Tuning an antibody against a DUF433 protein

The target is a DUF433 domain-containing protein from a Dehalococcoidia bacterium. Its sequence, possibly one domain of the full protein, is: MEKIVEDFIEIGPDGTAYLRGTDIAVADIIFVYNNSGGSFAAIARHFPELSEEQVDAAFLYFEENTAQVYRDLSNRY

The binder is an antibody Fv that starts as: VH: EVQLVESGGGLVQPGGSLRLSCAASGFDFDDFDIHWVRQAPGKGLEWVAYIIAGVGRTSYADSVKGRFTISADTSKNTAYLQMNSLRAEDTAVYYCARVGYHFGGFSPSALLYWGQGTLVTVSS VL: DIQMTQSPSSLSASVGDRVTITCRASQSAKLGLAWYQQKPGKAPKLLIYSATNLQSGVPSRFSGSRSGTDFTLTISSLQPEDFATYYCQQGFFSGPLTFGQGTKVEIK

Predicted complex (target, then binder):
């Protein structure tokens, strides 16, 4: 387990992966990223409260847990 | 089609300055990263800096912090690398590059699009 | 920062040989390990993204694999056009990016 993931990601009661201390799911970040054709600027504009480290942690989590994040995407969108 | 074209390389004395340009086309310039990667003659690749113009984010390698400044002019779809206090070890071909996007096949740090490079020579 | 140790620094092989190049990360802190091919006087060309995924238009004789912090580029049957230098690279989306020192592949 990457230390950055442990510091920034938590699993909510519904089984969804969230950025710790927020109601923003990893899937929410991936949704914006995919719908913008891979734009980091779109993520920053949509989630201006998130740090670069939080966004990096979301992508690290997604790489290691791709199927779970796609399930979260399907449930939320 | 995504295209990146570097210009502004040349010969400069140690301690001098030079500004490189990376002219971009084929994508929304404000939305995407522009990276500078350099390669000294006969040596490997070294990441230098990046900018995301639309959100004003920049980052620099330790080897260039305080000497190089990356900037952008969105009206010209051009990124710039201002290089000050140049040293012999800054001699390199300088590339600009952008990460790719693969739907479902994710490559968040892989540089897919590269310019042809521009040579900077720092010599007395 | 992550350091990338690439080996070997150079190798010689014959057309048809299986070639393996290894990249070791000092820690597994970053995403998106990529492999590049570079020919003299040209910009690098992306071969592999996300450790194992083949970039569009790259021949299927190229493949990537991962075991922990060890990453491998394999050319299953070396061709004359594969004479080049190969680099691994890792990093976060927002940078910094880190390259291995390169492996020069020479054809006998």
């Amino acid at each position: 387990m990457e230390k950055i993931v442990e510091d920034f990601i938590e699993i909510g009661p519904d089984g969804t992966a969230y950025l710790r201390g927020t109601d923003i799911a990893v899937a929410d970040i991936i949704f914006v990223y995919n719908n913008s054709g891979g734009s980091f600027a779109a993520i920053a504009r949509h989630f201006p409260e998130l740090s670069e480290e939080q966004v990096d942690a979301a992508f690290l989590y997604f790489e290691e847990n791709t199927a779970q994040v796609y399930r979260d995407l399907s449930n939320r969108y | 089609e995504v295209q990146l074209v570097e210009s502004g390389g040349g010969l400069v004395q140690p301690g001098g300055s030079l500004r490189l340009s990376c002219a971009a086309s084929g994508f929304d310039f404000d939305d995407f990263d522009i990276h500078w990667v350099r390669q000294a003659p006969g040596k490997g690749l070294e990441w230098v800096a990046y900018i995301i113009a639309g959100v004003g984010r920049t980052s620099y390698a330790d080897s260039v912090k305080g000497r190089f400044t990356i900037s952008a002019d969105t009206s010209k779809n051009t990124a710039y690398l201002q290089m000050n206090s140049l040293r012999a070890e800054d001699t390199a071909v300088y590339y600009c590059a952008r990460v790719g996007y693969h739907f479902g096949g994710f490559s968040p740090s892989a540089l897919l699009y590269w310019g042809q490079g521009t040579l900077v020579t720092v010599s007395s | 920062d992550i350091q990338m140790t690439q080996s070997p620094s150079s190798l010689s092989a014959s057309v048809g040989d299986r070639v393996t190049i290894t990249c070791r990360a000092s820690q597994s802190a970053k995403l998106g390990l990529a492999w590049y091919q570079q020919k003299p006087g040209k910009a690098p060309k992306l071969l592999i993204y996300s450790a194992t995924n083949l970039q569009s238009g790259v021949p299927s004789r190229f493949s990537g694999s991962r075991s922990g912090t060890d990453f491998t580029l394999t050319i299953s049957s070396l061709q004359p056009e594969d004479f080049a230098t190969y680099y691994c690279q890792q990093g976060f989306f927002s940078g910094p990016l880190t390259f291995g020192q390169g492996t020069k592949v020479e054809i006998k």

The site is mostly helical, with aromatic and aliphatic residues (Y33, F40, F59, L60, F62), charged ones (R45, E52, D56, E63) and a loop from G37 to S39. Target residues carry no prefix, while H: and L: mark the antibody's heavy and light chains, each numbered sequentially.

All structures and binding effects here come from prediction, not experiment. Each candidate is built on and compared with the parent sequence, the best design so far.

Does H:D28T/L:F92L reduce the binder's affinity for the target? No, predicted affinity increases, and this becomes the parent sequence. In CDR-L3, L:F92 lies against D56, whereas leucine also reaches L60, plausibly making a better hydrophobic fit. H:28 has no lasting target contact in either form, so the leucine is the likelier cause, though it is not tested alone.

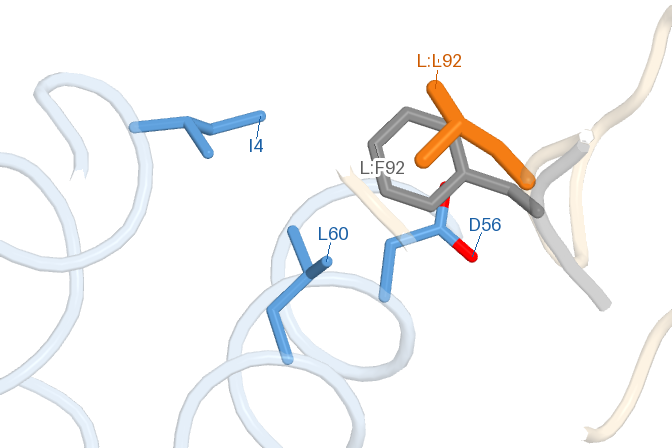
L:F92L beside I4, D56 and L60, with the old side chain gray, the new one orange and target residues blue. Only one of the repeated predictions is pictured each time, with dashes for its possible hydrogen bonds; the text counts only contacts that most of the models share.

Does binding rise after H:D31Y/H:G100P? No, it is predicted to fall sharply, and the candidate is dropped. H:D31 forms a salt bridge with R45 and a backbone hydrogen bond to S39, while H:G100 grazes Y33. The candidate cannot be placed reliably on the target. Tyrosine removes the charge and proline restricts the CDR-H3 backbone, and either could be responsible.

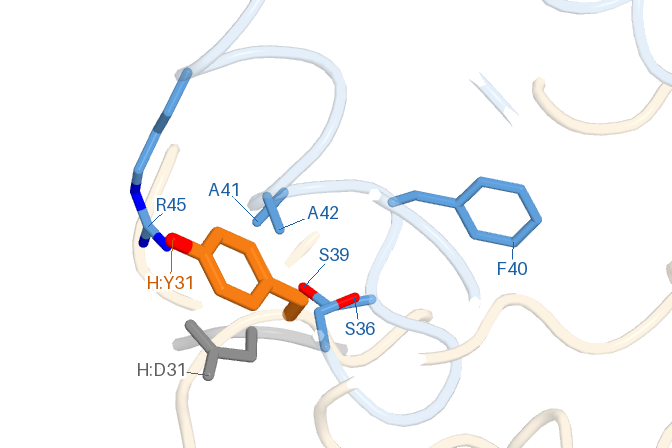
H:D31Y, overlaid on the parent's pose, near S39, F40, A41 and R45.

Suppose H:Y101F/L:F93R were introduced: what would happen to binding? Little change is predicted, so the parent sequence stays. H:F101 still covers Y33, N34, G37 and G38, but loses the hydrogen bond to N34. L:R93 keeps the contact with F40 and trades V55 packing and a backbone hydrogen bond to D56 for salt bridges with E52 and D56. Gains and losses may cancel.

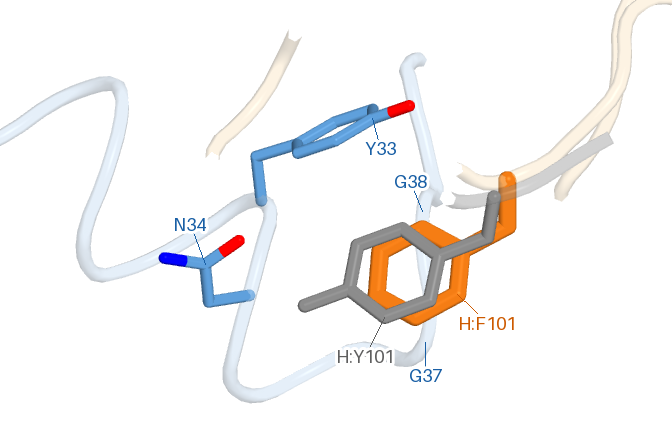
H:Y101F with Y33, N34, G37 and G38.

How would you characterise the effect of H:F103L/L:S28D/L:G32D/L:S94E? Very unfavourable: modelled binding suffers badly, and the mutations are discarded. In the parent, H:F103 meets N34, L:S28 meets E2, L:G32 lies near E63, and L:S94 touches E52 and hydrogen-bonds to D56. No dependable complex emerges for the candidate. Each new carboxylate would face an acidic residue, which suggests repulsion.

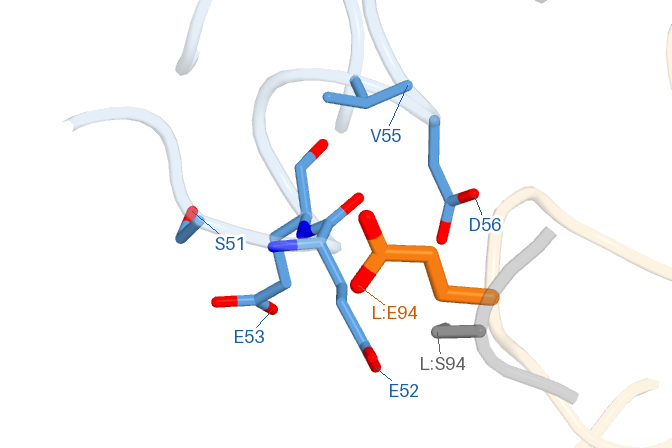
L:S94E, overlaid on the parent's pose, near E52, E53 and D56.

Does L:L31R/L:L92H reduce affinity? Yes, computed affinity drops steeply, and both leucines stay. L:L31 rests on F59 and L60, and L:L92 on D56 and L60. The candidate's position is too uncertain to read contacts from, but charged or polar side chains probably suit this hydrophobic patch poorly.

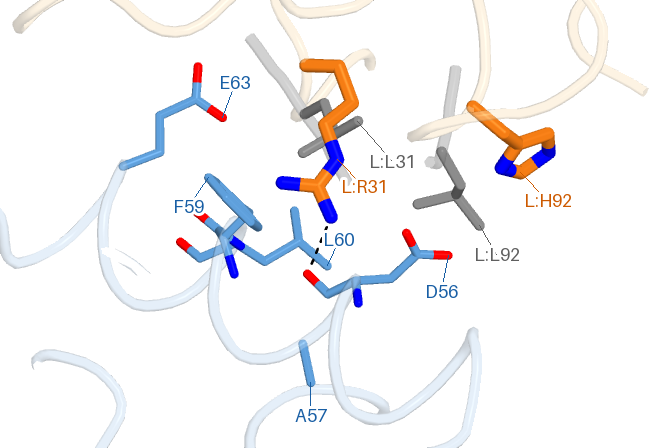
L:L31R/L:L92H with D56, F59, L60 and E63.

Does binding rise after H:F103P? No, it stays about flat in the prediction, and the parent sequence is unchanged. The phenylalanine leans on N34, which proline only brushes, but the backbone of H:G104 gains a hydrogen bond to N34. Nearby, H:F106 exchanges contact with Y33 for T66. The ring at H:103 appears dispensable.

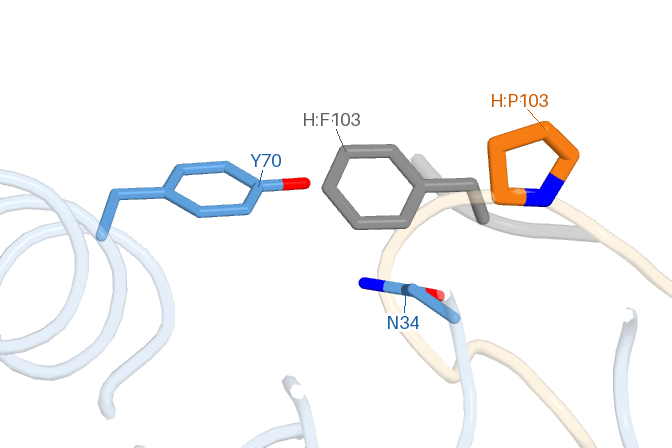
H:F103P with N34 and Y70.

Suppose H:F103P/H:F106I/L:A29S were introduced: how would binding respond? It would be expected to improve, and all three mutations are carried forward. H:P103 gives up N34, while H:I106 keeps the phenylalanine's partners, Y33, F59 and F62. Where L:A29 has no stable contact, serine touches M1 and hydrogen-bonds to E63. Since the proline alone is neutral, the gain probably involves this new bond, the isoleucine's fit, or both.

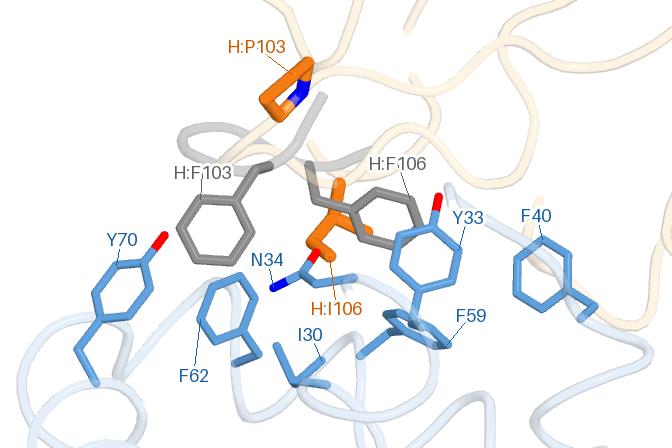
H:F106I and H:F103P with Y33, N34, F59 and F62.

What is the effect of H:R57K/L:Q27H? Unfavourable: predicted binding suffers, and neither mutation is kept. Lysine preserves the arginine's packing and salt bridge with E52, but histidine loses the glutamine's contact with M1. The backbone hydrogen bond from L:L31 to E63 also disappears. The cost may lie in CDR-L1, although a poorer fit for lysine cannot be excluded.

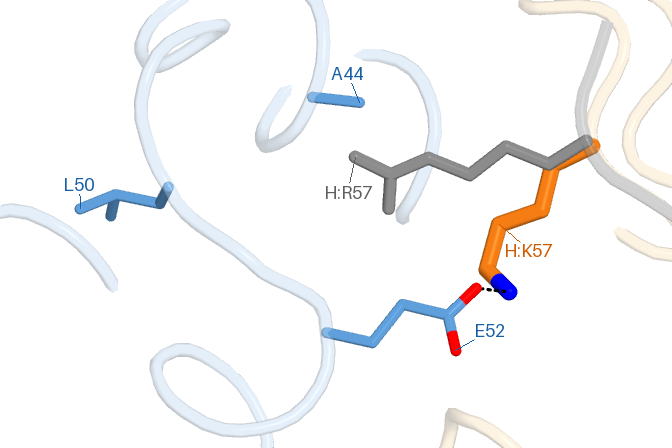
H:R57K with A44, L50 and E52.

Does H:D33I/H:Y101F/H:G104D/H:P108F reduce affinity? Yes, modelled affinity decreases greatly, and the candidate is set aside. H:I33 gains contact with F40, H:F108 adds F59 to the proline's contact with F40, and H:104 still only skims Y70. However, H:F101 loses the tyrosine's packing and hydrogen bonds with N34. That mutation was tolerated in an earlier combination, so crowding around F40 may contribute. Added contacts need not mean a better fit.

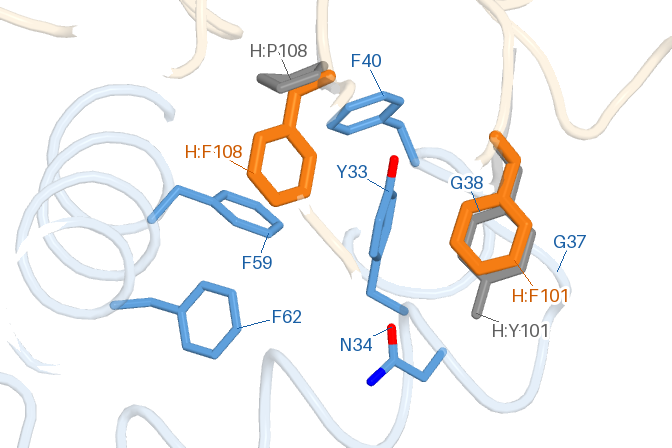
H:Y101F and H:P108F with Y33, N34, F40 and F59.

Does binding rise after H:G54S/H:S107G/L:Q27E/L:L31Y? No, a large fall is predicted, and the parent sequence stands. H:S54 turns a faint contact with R45 into a hydrogen bond, but H:G107 loses a light touch on Y33, and L:E27 leaves M1. L:Y31 lies against L60 and E63 without the leucine's F59 contact or backbone bond to E63. Disturbed CDR-L1 packing is one plausible cause, and losing glycine at H:54 is another.

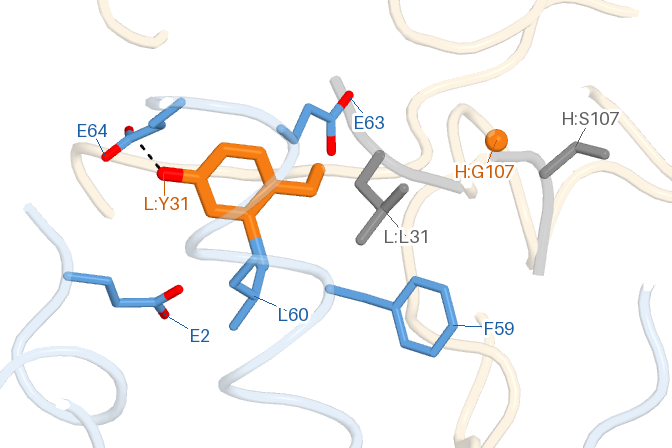
L:L31Y and H:S107G with F59, L60 and E63.

Suppose H:G54I were introduced alone: what would happen to binding? It would be expected to weaken greatly, so glycine stays. The glycine scarcely reaches R45, and isoleucine makes only glancing contact with A41 and R45. Meanwhile H:V55 loses A41 and H:F32 loses G38. A branched side chain may distort this CDR-H2 turn, since glycine allows backbone angles that isoleucine disfavours.

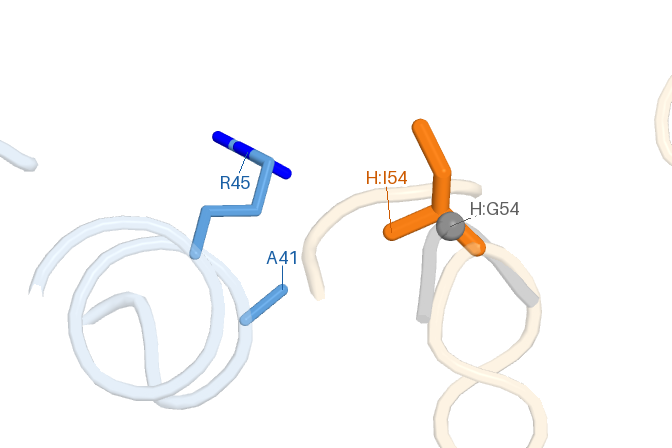
H:G54I with A41 and R45.

How would you characterise the effect of H:I106L/L:S29P/L:L92G? Strongly unfavourable: computed binding deteriorates, and the candidate is rejected. It has no trustworthy placement, so only the parent's contacts offer clues. Proline removes the hydroxyl from a residue that hydrogen-bonds to E63, glycine deletes the side chain covering D56 and L60, and leucine changes the shape presented to Y33, F59 and F62. Any of these could matter.

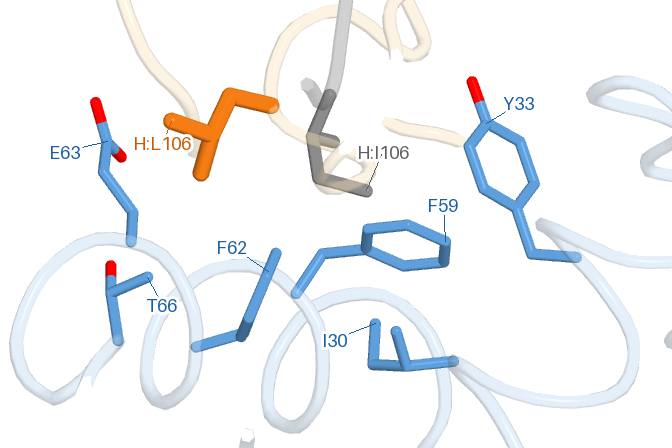
H:I106L with I30, Y33, F59 and F62.

Does L:L92N reduce affinity? Yes, predicted affinity decreases, and leucine is retained. Asparagine still meets D56 but loses L60, and the backbone bond from L:L31 to E63 goes too. Because asparagine is close to leucine in size but polar, this single mutation suggests that hydrophobic contact with L60 is what matters here.

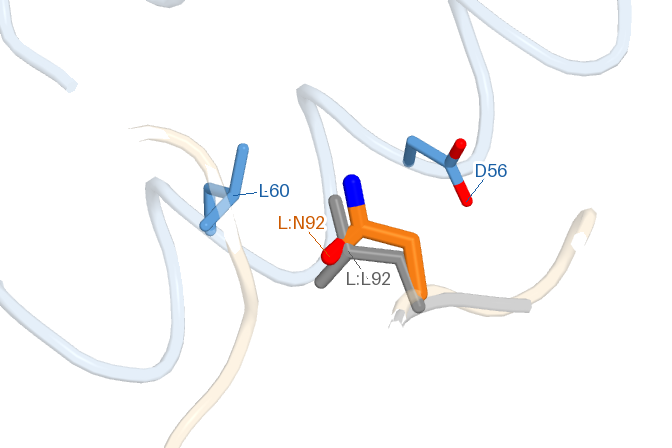
L:L92N with D56 and L60.

Does binding rise after H:G100E? No, it falls in the model, and the mutation is dropped. Glycine sits at the edge of Y33, whereas glutamate finds no steady partner. Contacts shift elsewhere: H:D30 and H:V55 gain R45, but H:F32 loses G38, H:V55 loses A41, and L:L31 loses its bond to E63. The larger, charged residue may alter how the antibody sits.

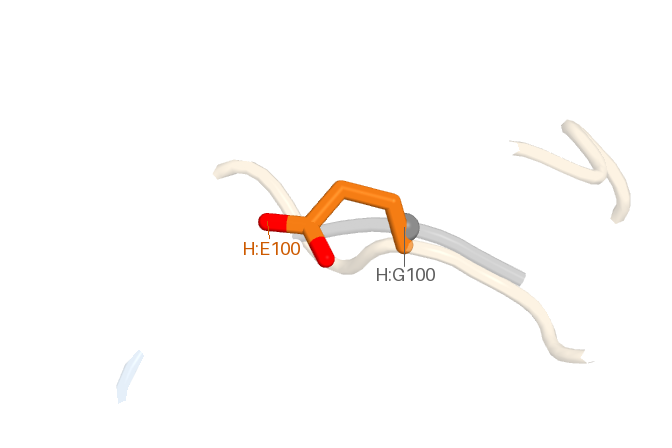
H:G100E, with the parent overlaid on the new pose and no target residue near enough to draw.

Suppose H:G105V/H:P108I/L:L33F/L:G95R were introduced: how would binding respond? It would be expected to improve, and this becomes the parent sequence. H:I108 keeps the proline's contact with F40 and adds F59. H:V105 loses the glycine's marginal contacts with Y33 and N34, and neither L:33 nor L:95 steadily engages the target before or after. Elsewhere, L:L31 gains packing against E63, and L:S94 against E53. Isoleucine spanning two aromatic rings is an appealing explanation, but the other mutations may help by shaping the loops.

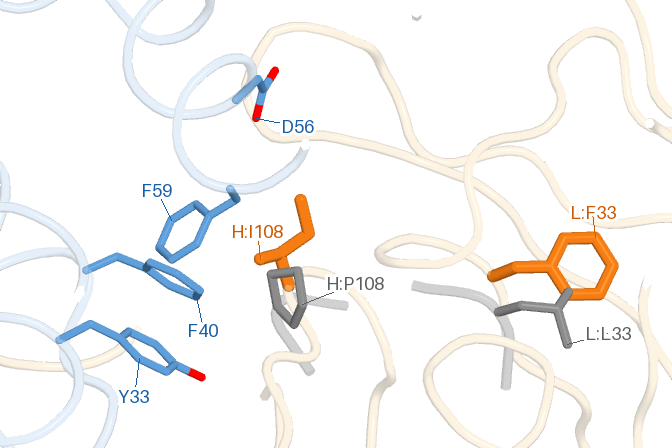
H:P108I and L:L33F with Y33, F40, D56 and F59.

What is the effect of L:S94N? Favourable: predicted binding improves, and the mutation is kept. Asparagine retains the serine's contacts with E52 and E53 and its backbone bond to D56, but loses the side-chain bond to D56. Neighbouring L:R95 gains a salt bridge with E2, while L:L31 loses L60. The local contacts do not explain the gain, which may come from a shift in CDR-L3 that permits the salt bridge.

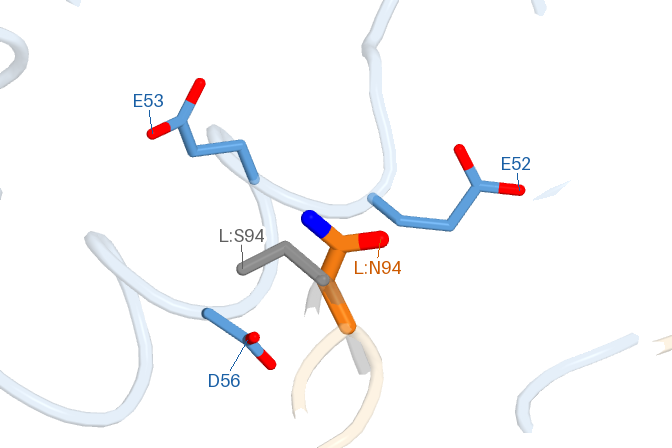
L:S94N with E52, E53 and D56.

This last candidate is the best overall, with a confidently modelled interface and far better predicted binding than the start. It carries H:D28T/H:F103P/H:G105V/H:F106I/H:P108I and L:A29S/L:L33F/L:F92L/L:S94N/L:G95R.

Its sequence is: VH: EVQLVESGGGLVQPGGSLRLSCAASGFTFDDFDIHWVRQAPGKGLEWVAYIIAGVGRTSYADSVKGRFTISADTSKNTAYLQMNSLRAEDTAVYYCARVGYHPGVISISALLYWGQGTLVTVSS VL: DIQMTQSPSSLSASVGDRVTITCRASQSSKLGFAWYQQKPGKAPKLLIYSATNLQSGVPSRFSGSRSGTDFTLTISSLQPEDFATYYCQQGLFNRPLTFGQGTKVEIK

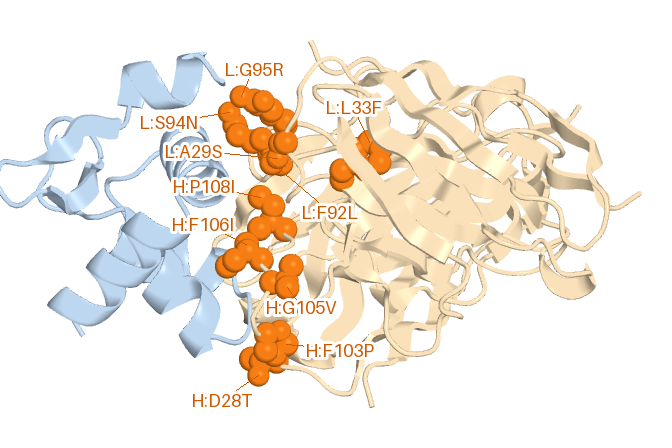
The final complex, with the target pale blue, the binder pale orange and side chains that differ from the start as orange spheres.

The predictions favour a hydrophobic centre built largely from aliphatic side chains. Isoleucines at H:106 and H:108 cover Y33, F40, F59 and F62, while leucines at L:31 and L:92 meet F59 and L60 respectively. Of these positions, only L:92 is tested alone. Aromatic residues flank them, with H:Y101 over N34 and the target loop and L:F93 against F40 and V55, although one paired replacement of these is tolerated.

Around that centre, the favoured designs match the target's charges: H:D31 pairs with R45, H:R57 with E52, and L:R95 with E2. Neutral polar residues serve beside the acids, with serine at L:29 bonding to E63 and asparagine preferred to serine at L:94. The predictions argue against bulky replacements for the glycines at H:54 and H:100, and against polar residues at L:92. Less certainly, because the mutations come in groups, they also disfavour replacing L:L31 or H:D31 and adding light-chain acids opposite E2, E52, D56 and E63.